Fitting a minibinder to a molybdopterin synthase sulfur carrier

This site poses a problem of mixed chemistry: hydrophobic side chains on strands lie beside loops bearing both positive and negative charges. A binder has to cover the oily surface without leaving polar groups stripped of water and unpartnered. The target is the molybdopterin synthase sulfur carrier subunit from Synechococcus elongatus, and the binder is a helical protein of 94 residues.

Target sequence: MTTTITLICFGGLAALSPEGQPMPLELDLPATAADLKVAIARACDLMPDSALAQLLQKSAIGSETRIYIDSDLIPASLSHLALLPPVSGG

Starting binder: SREAQLIQALKLNIEGTKNFIFENFEKFGAPDSLYDAVDELLKEKGVIPQSKADKIADEFAKYGPSPAETKKVRDALKNIIKLLNYLKKLLRKQ

In silico complex, binder last:
Amino acid sequence: MTTTITLICFGGLAALSPEGQPMPLELDLPATAADLKVAIARACDLMPDSALAQLLQKSAIGSETRIYIDSDLIPASLSHLALLPPVSGG
Amino acid sequence: SREAQLIQALKLNIEGTKNFIFENFEKFGAPDSLYDAVDELLKEKGVIPQSKADKIADEFAKYGPSPAETKKVRDALKNIIKLLNYLKKLLRKQ
């Protein structure tokens, strides 16, 4: 099912969105976090080998209530997700 | 719990971002007033406006960083504000 998700991008992932603002994306849910990161990369037209695509692949997805690792299923009921990069400066 | 893991991930990102900002402040000899301004962000109880990132970054720019170096610090300041506001939102729900 295609769902409009508002995506909050932290750290270097802010480059995915204009001015680092939350951005809406149409994404198919439910999906695993791993599959959702692939869909996000495609929606943002990321080159597969780019530094930003690599950072996204290493990042966790969060909702308002929990974190999702790659194998976790993200339900279609969510409307807001956060992308959390691995811990690093800036 | 998964909620605790989310909160810890946010706190780790806040600490890492703070360390990056302070490393840049030290590199260019920024005055204590800039460190104090960032510490005030960390203690702010309400929603922090993104304009505070611009104010701190504009002051930092006076101490010798290039426009690119200033942008990295500005982006980090914007990031730490977003992290802090998001963490406060989650903690308010308790």
């Amino acid at each position: 099912m295609t769902t409009t998700i508002t995506l909050i991008c932290f750290g270097g992932l802010a480059a995915l969105s204009p001015e680092g603002q939350p951005m809406p994306l149409e994404l198919d849910l439910p999906a695993t976090a791993a599959d959702l990161k692939v869909a996000i990369a495609r929606a943002c037209d990321l080159m597969p080998d780019s530094a930003l695509a690599q950072l996204l692949q290493k990042s966790a997805i969060g909702s308002e209530t929990r974190i999702y690792i790659d194998s976790d299923l993200i339900p279609a009921s969510l409307s807001h997700l956060a992308l959390l990069p691995p811990v690093s400066g800036g | 719990s998964r909620e605790a893991q989310l909160i810890q991930a946010l706190k780790l990102n806040i600490e890492g971002t703070k360390n990056f900002i302070f490393e840049n402040f030290e590199k260019f000899g920024a005055p204590d007033s800039l460190y104090d301004a960032v510490d005030e962000l960390l203690k702010e109880k309400g929603v922090i406006p993104q304009s505070k990132a611009d104010k701190i970054a504009d002051e930092f720019a006076k101490y010798g960083p290039s426009p690119a170096e200033t942008k990295k610090v500005r982006d980090a300041l914007k990031n730490i504000i977003k992290l802090l506001n998001y963490l406060k939102k989650l903690l308010r729900k308790q």

Every effect here comes from comparing predicted interfaces, so structures and outcomes alike are computed rather than measured. Each candidate is made from the reference, the best design so far, and judged against it. Target residues are always labelled as such; all others belong to the binder.

1. Q: Where does the candidate with arginine in place of Lys82 land relative to the starting reference? A: Below it, in predicted binding. From helix 4, Lys82 hydrogen-bonds to the backbone of target Cys9 and Gly20 and rests against target Phe10. Arginine yields no reliable model of the complex, which suggests that keeping the positive charge is not enough.

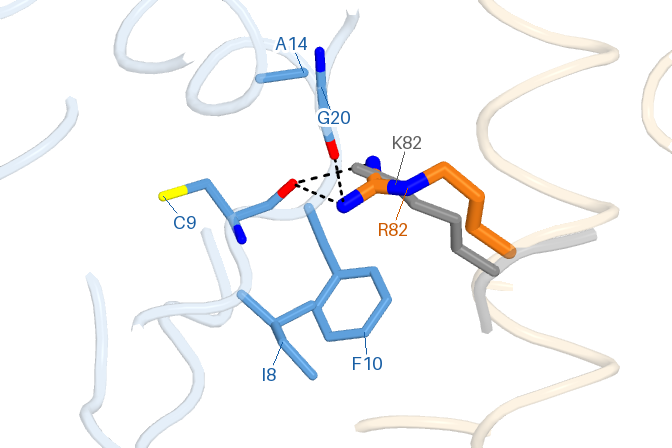
Arginine (orange) in place of Lys82 (gray), with target Cys9, Phe10 and Gly20 in blue. These views use one predicted model apiece and draw its polar contacts as dashes; a bond that most other predictions lack is treated as absent in the text.

2. Q: With leucine in place of Lys82, would you expect a stronger or weaker binder? A: Neither; the prediction is comparable, and the reference stays. Leucine gives up both hydrogen bonds but keeps target Phe10 and reaches target Ile8, while Leu10 meets target Leu84. Added hydrophobic contact may offset the lost bonds.

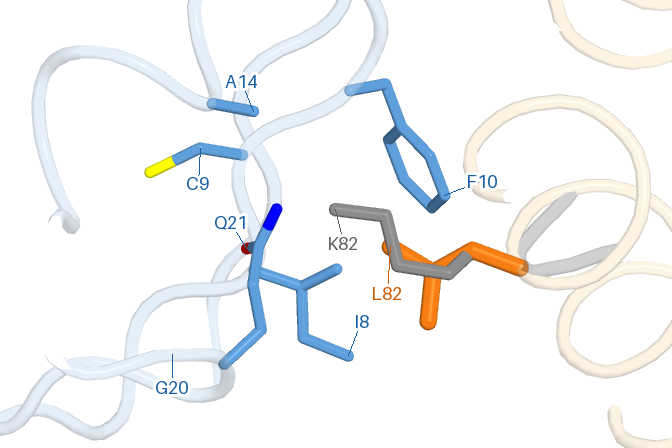
Leucine in place of Lys82, with target Ile8, Cys9, Phe10 and Gly20.

3. Q: Which direction does predicted binding move with tryptophan in place of Leu83? A: Sharply downward. Leu83, on helix 4, lies against target Phe10, whereas this candidate cannot be placed with confidence. The double ring may be too bulky for that space.

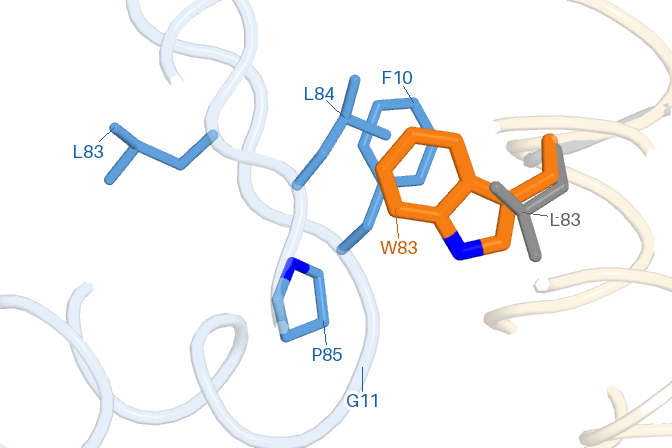
Tryptophan in place of Leu83, overlaid on the reference pose, with target Phe10 and Leu84.

4. Q: Where does glutamate in place of Arg2 put the design? A: Far below the reference in predicted binding. On helix 1, Arg2 forms a salt bridge with target Asp72 and lies along target Arg66 despite their like charges. Glutamate gives no dependable pose, plausibly because target Asp72 repels it.

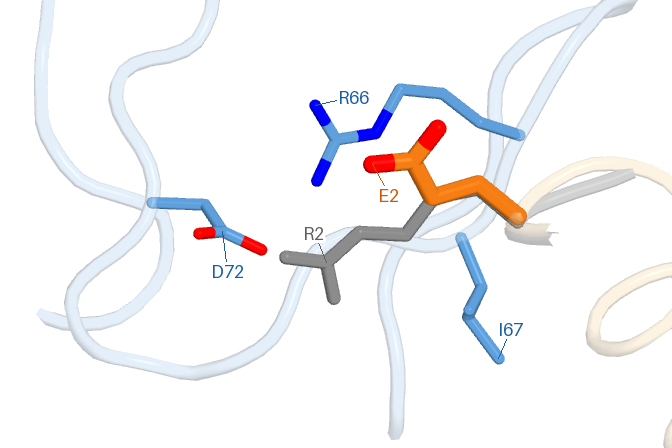
Glutamate in place of Arg2, with target Arg66, Ile67 and Asp72.

5. Q: With aspartate in place of Leu12 and arginine in place of Glu23, is the binder stronger or weaker? A: Predicted to be stronger, and both mutations enter the reference. On helix 1, position 12 only grazes target Val87 before and after. Glu23 has no consistent partner, while Arg23 brushes target Gly89 and Gly90, and Arg2 gains contact with target Ile67. These small shifts do not clearly explain the gain, and neither mutation can be credited alone.

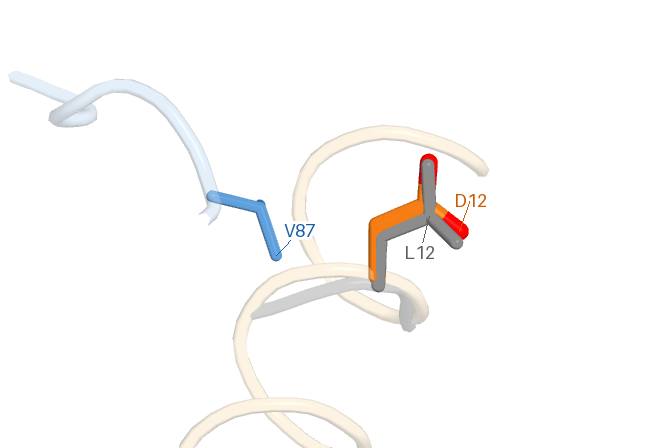
Aspartate in place of Leu12, with target Val87.

6. Q: Which way does binding move with glutamate in place of Lys82? A: Downward, by prediction. Glutamate still touches target Phe10, and Asp12 now settles against target Val87, but the hydrogen bonds to target Cys9 and Gly20 disappear. A carboxylate cannot donate those bonds and, unlike leucine, probably offers little hydrophobic compensation.

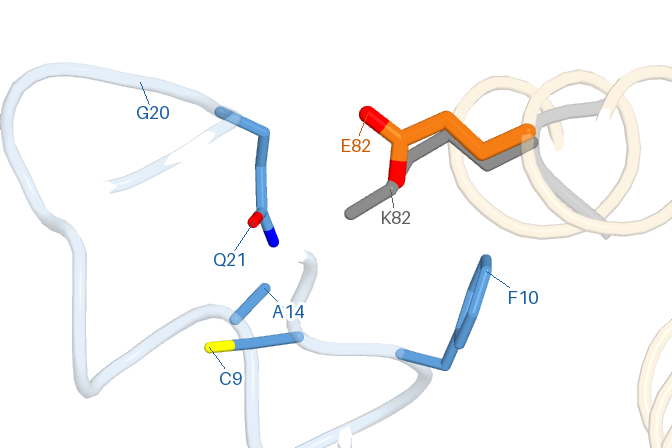
Glutamate in place of Lys82, with target Cys9, Phe10 and Gly20.

7. Q: Where does the candidate with tyrosine in place of Leu83 land? A: Far below the reference, as modelled. Both side chains meet target Phe10, so the contacts do not explain the drop. Together with tryptophan, the result suggests that large aromatic rings fit poorly here.

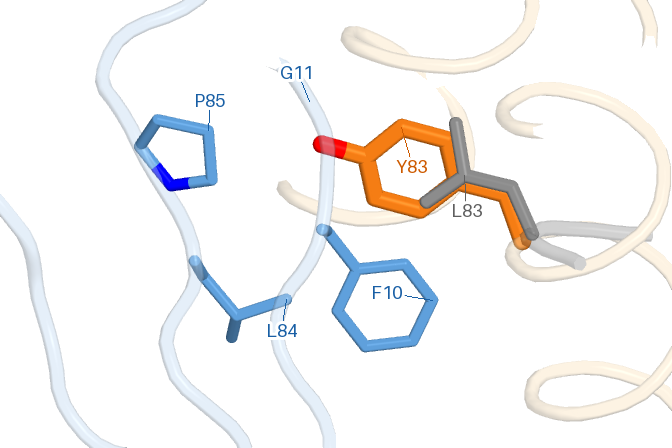
Tyrosine in place of Leu83, with target Phe10, Leu84 and Pro85.

8. Q: Would lysine in place of Arg2 make a stronger or weaker binder? A: Neither; computed binding is similar, and arginine stays. Lysine no longer leans on target Ile67 and Ile69, but the salt bridge to target Asp72 and the backbone hydrogen bond to target Ile67 survive. Positive charge seems to matter more than exact shape.

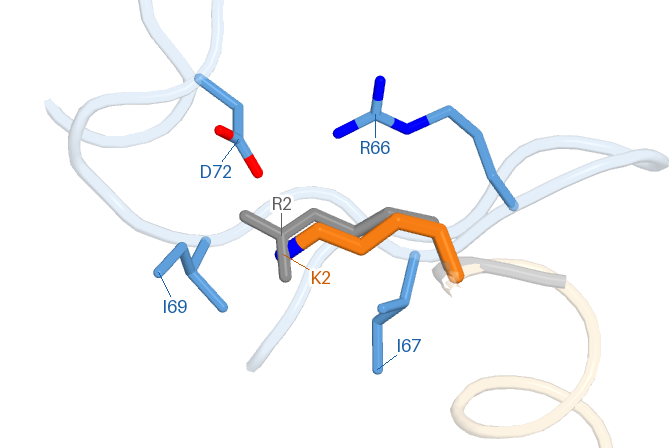
Lysine in place of Arg2, with target Arg66, Ile67, Ile69 and Asp72.

9. Q: Which direction does predicted binding take with valine in place of Leu6? A: Steeply downward. This helix 1 position keeps its contact with target Arg66 and adds target Ile67, while Glu3 gains a backbone hydrogen bond to target Thr65. However, Arg2 loses its salt bridge to target Asp72, plus its hydrogen bond and packing with target Ile67. The shorter side chain may shift how the helix sits.

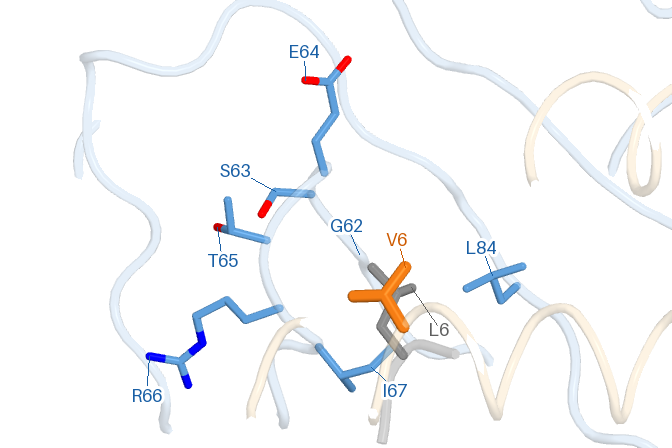
Valine in place of Leu6, with target Thr65, Arg66 and Ile67.

10. Q: Where do threonine in place of Arg23 and alanine in place of Leu83 leave the design? A: Far below the reference in the prediction, with no trustworthy pose. Arg23 only skims target Gly89 and Gly90, so shrinking the side chain against target Phe10 is the likelier cause, though the mutations are not separated.

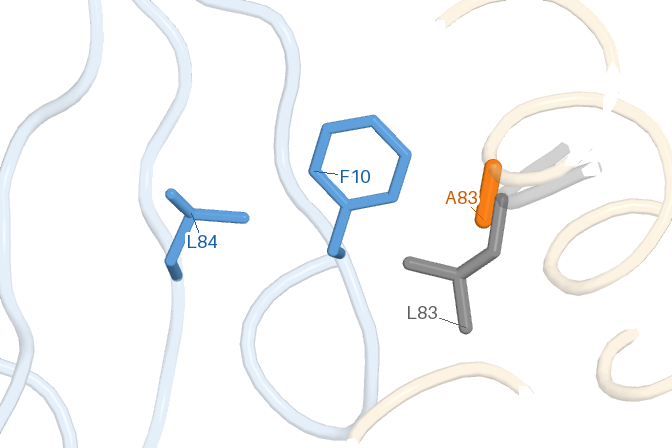
Alanine in place of Leu83, with target Phe10 and Leu84.

11. Q: With phenylalanine in place of Arg2 and isoleucine in place of Asp12, would you call the binder stronger or weaker? A: Much weaker, by prediction, and its placement is uncertain. Phenylalanine cannot form a salt bridge with target Asp72, which may matter more than altering the faint contact with target Val87. Either mutation could contribute.

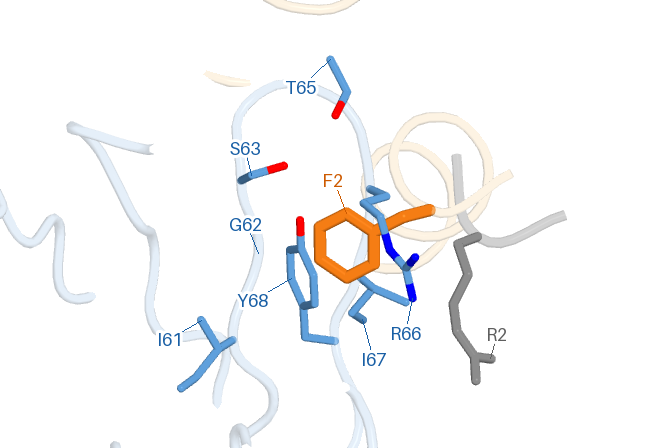
Phenylalanine in place of Arg2, overlaid on the reference pose, with target Arg66 and Ile67.

12. Q: Which way does modelled binding move with methionine in place of both Leu6 and Leu83? A: Far downward. The leucines rest on target Arg66 and Phe10 respectively, and no convincing complex emerges without them. Flexible methionine may fail to reproduce their branched shape at one or both sites.

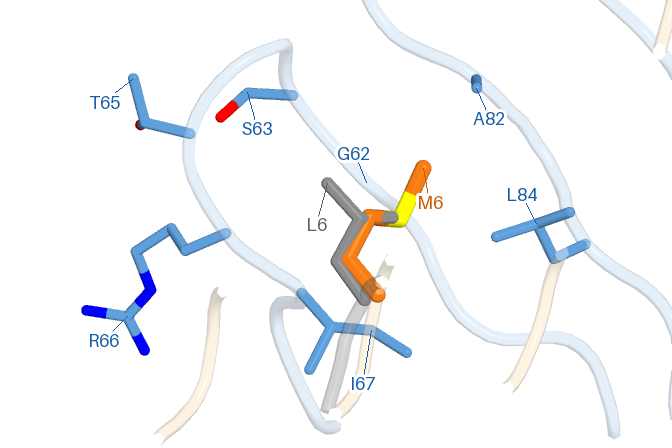
Methionine in place of Leu6, with target Thr65, Arg66 and Ile67.

13. Q: Where does the candidate with aspartate in place of Glu3 and tyrosine in place of Leu83 rank? A: Far below the reference in computed binding. Position 3, on helix 1, still grazes target Thr65 and Arg66, position 83 still meets target Phe10, and Leu6 adds target Ile67. These contacts leave the loss unexplained, but tyrosine alone already causes a large drop.

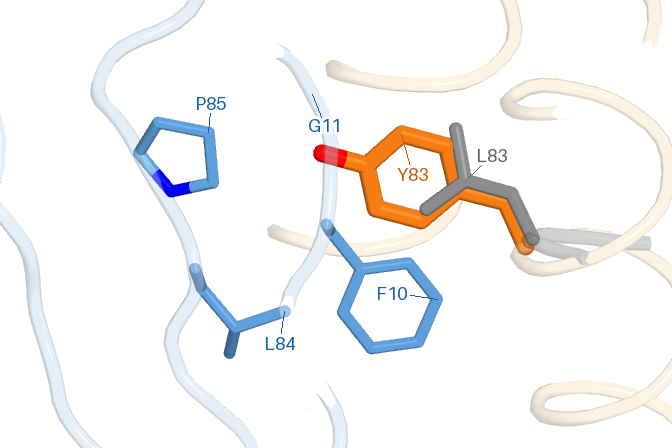
Tyrosine in place of Leu83, with target Phe10, Gly11 and Leu84.

14. Q: Do alanine in place of Leu6 and lysine in place of Arg23 give a stronger or weaker binder? A: One predicted to be much weaker, with no reliable pose. Lysine preserves the charge at a marginal contact, so suspicion falls on alanine, which offers target Arg66 little surface. The pairing leaves that unproven.

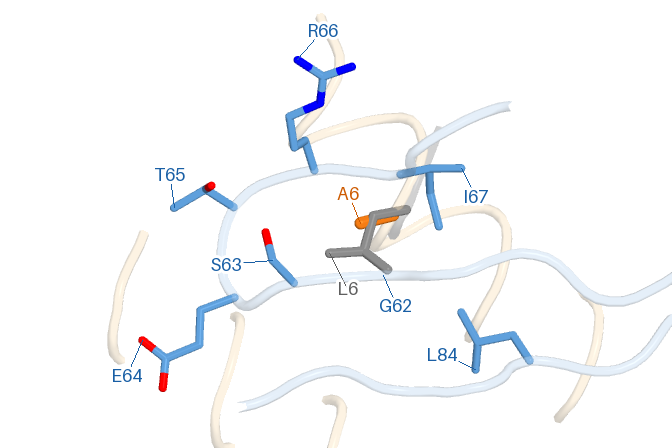
Alanine in place of Leu6, with target Thr65, Arg66 and Ile67.

15. Q: Which direction is binding expected to move with aspartate in place of Asn79? A: Downward. Both residues hydrogen-bond from helix 4 to the backbone of target Gly11, so no lost contact accounts for it. Partly shielding a new charge from water may be the cost.

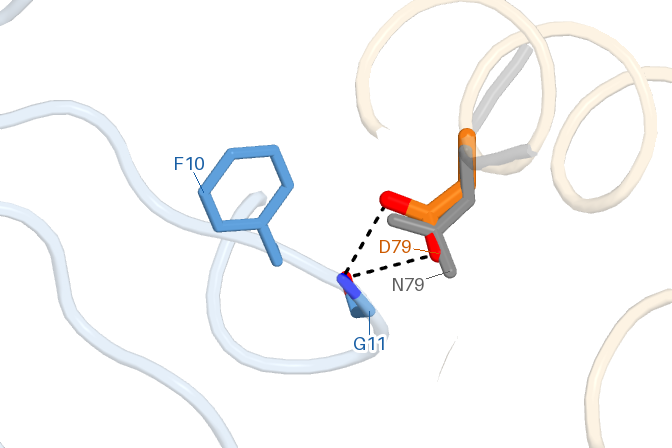
Aspartate in place of Asn79, with target Phe10 and Gly11.

16. Q: Where does valine in place of Leu90 put the design? A: Far above the reference in predicted binding, and the mutation is carried forward. Either side chain contacts target Glu64 from helix 4. With valine, Tyr86 and Lys89 also press against that glutamate, and Leu6 reaches target Thr65. The smaller residue may let both helices sit closer to this target loop.

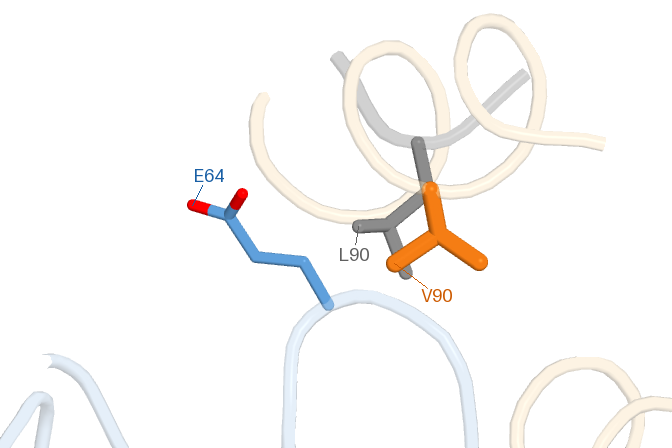
Valine in place of Leu90, with target Glu64.

17. Q: With threonine in place of Tyr86, would you expect a stronger or weaker binder? A: Much weaker, as computed. From helix 4, Tyr86 spans target Ile8, Phe10, Glu64 and Ala82 and hydrogen-bonds to the backbone of target Ser63. Threonine gives no dependable complex and is probably too short to bridge these strands and the loop.

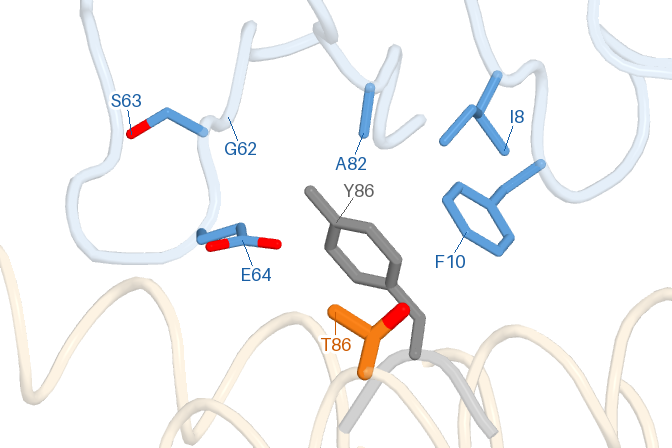
Threonine in place of Tyr86, with target Ile8, Phe10, Ser63, Glu64 and Ala82.

The best design overall is candidate 16, carrying Asp12, Arg23 and Val90. It is predicted to bind far better than the start, and its interface is modelled with confidence.

Final binder: SREAQLIQALKDNIEGTKNFIFRNFEKFGAPDSLYDAVDELLKEKGVIPQSKADKIADEFAKYGPSPAETKKVRDALKNIIKLLNYLKKVLRKQ

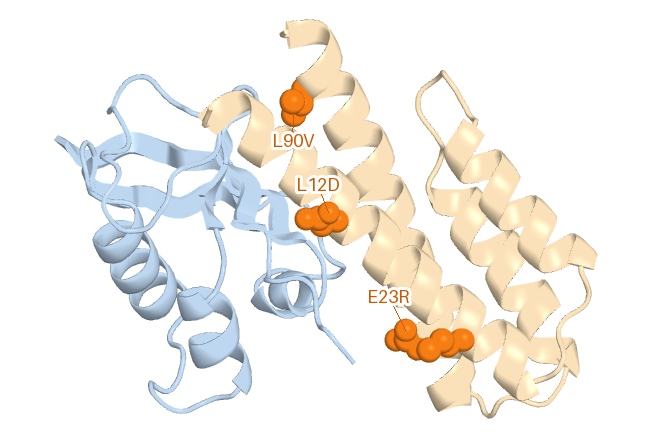
The final complex, with the target pale blue, the binder pale orange and the mutated side chains Asp12, Arg23 and Val90 as orange spheres.

On helix 4, the predictions favor leucine at 83 against target Phe10, tyrosine at 86 across the strands, and neutral asparagine at 79. Position 82 accepts lysine for hydrogen bonding or leucine for packing. Compact valine suits 90, beside the salt bridges from Lys89 and Lys93 to target Glu64. On helix 1, they favor arginine or lysine at 2 for target Asp72, and leucine at 6 against target Thr65 and Arg66. Asp12 and Arg23 are supported only as a pair.

The predictions argue against acidic residues at 2, 79 and 82, arginine at 82, large aromatics at 83 and threonine at 86. Size needs judging site by site: valine in place of leucine greatly helps modelled binding at 90 and greatly harms it at 6.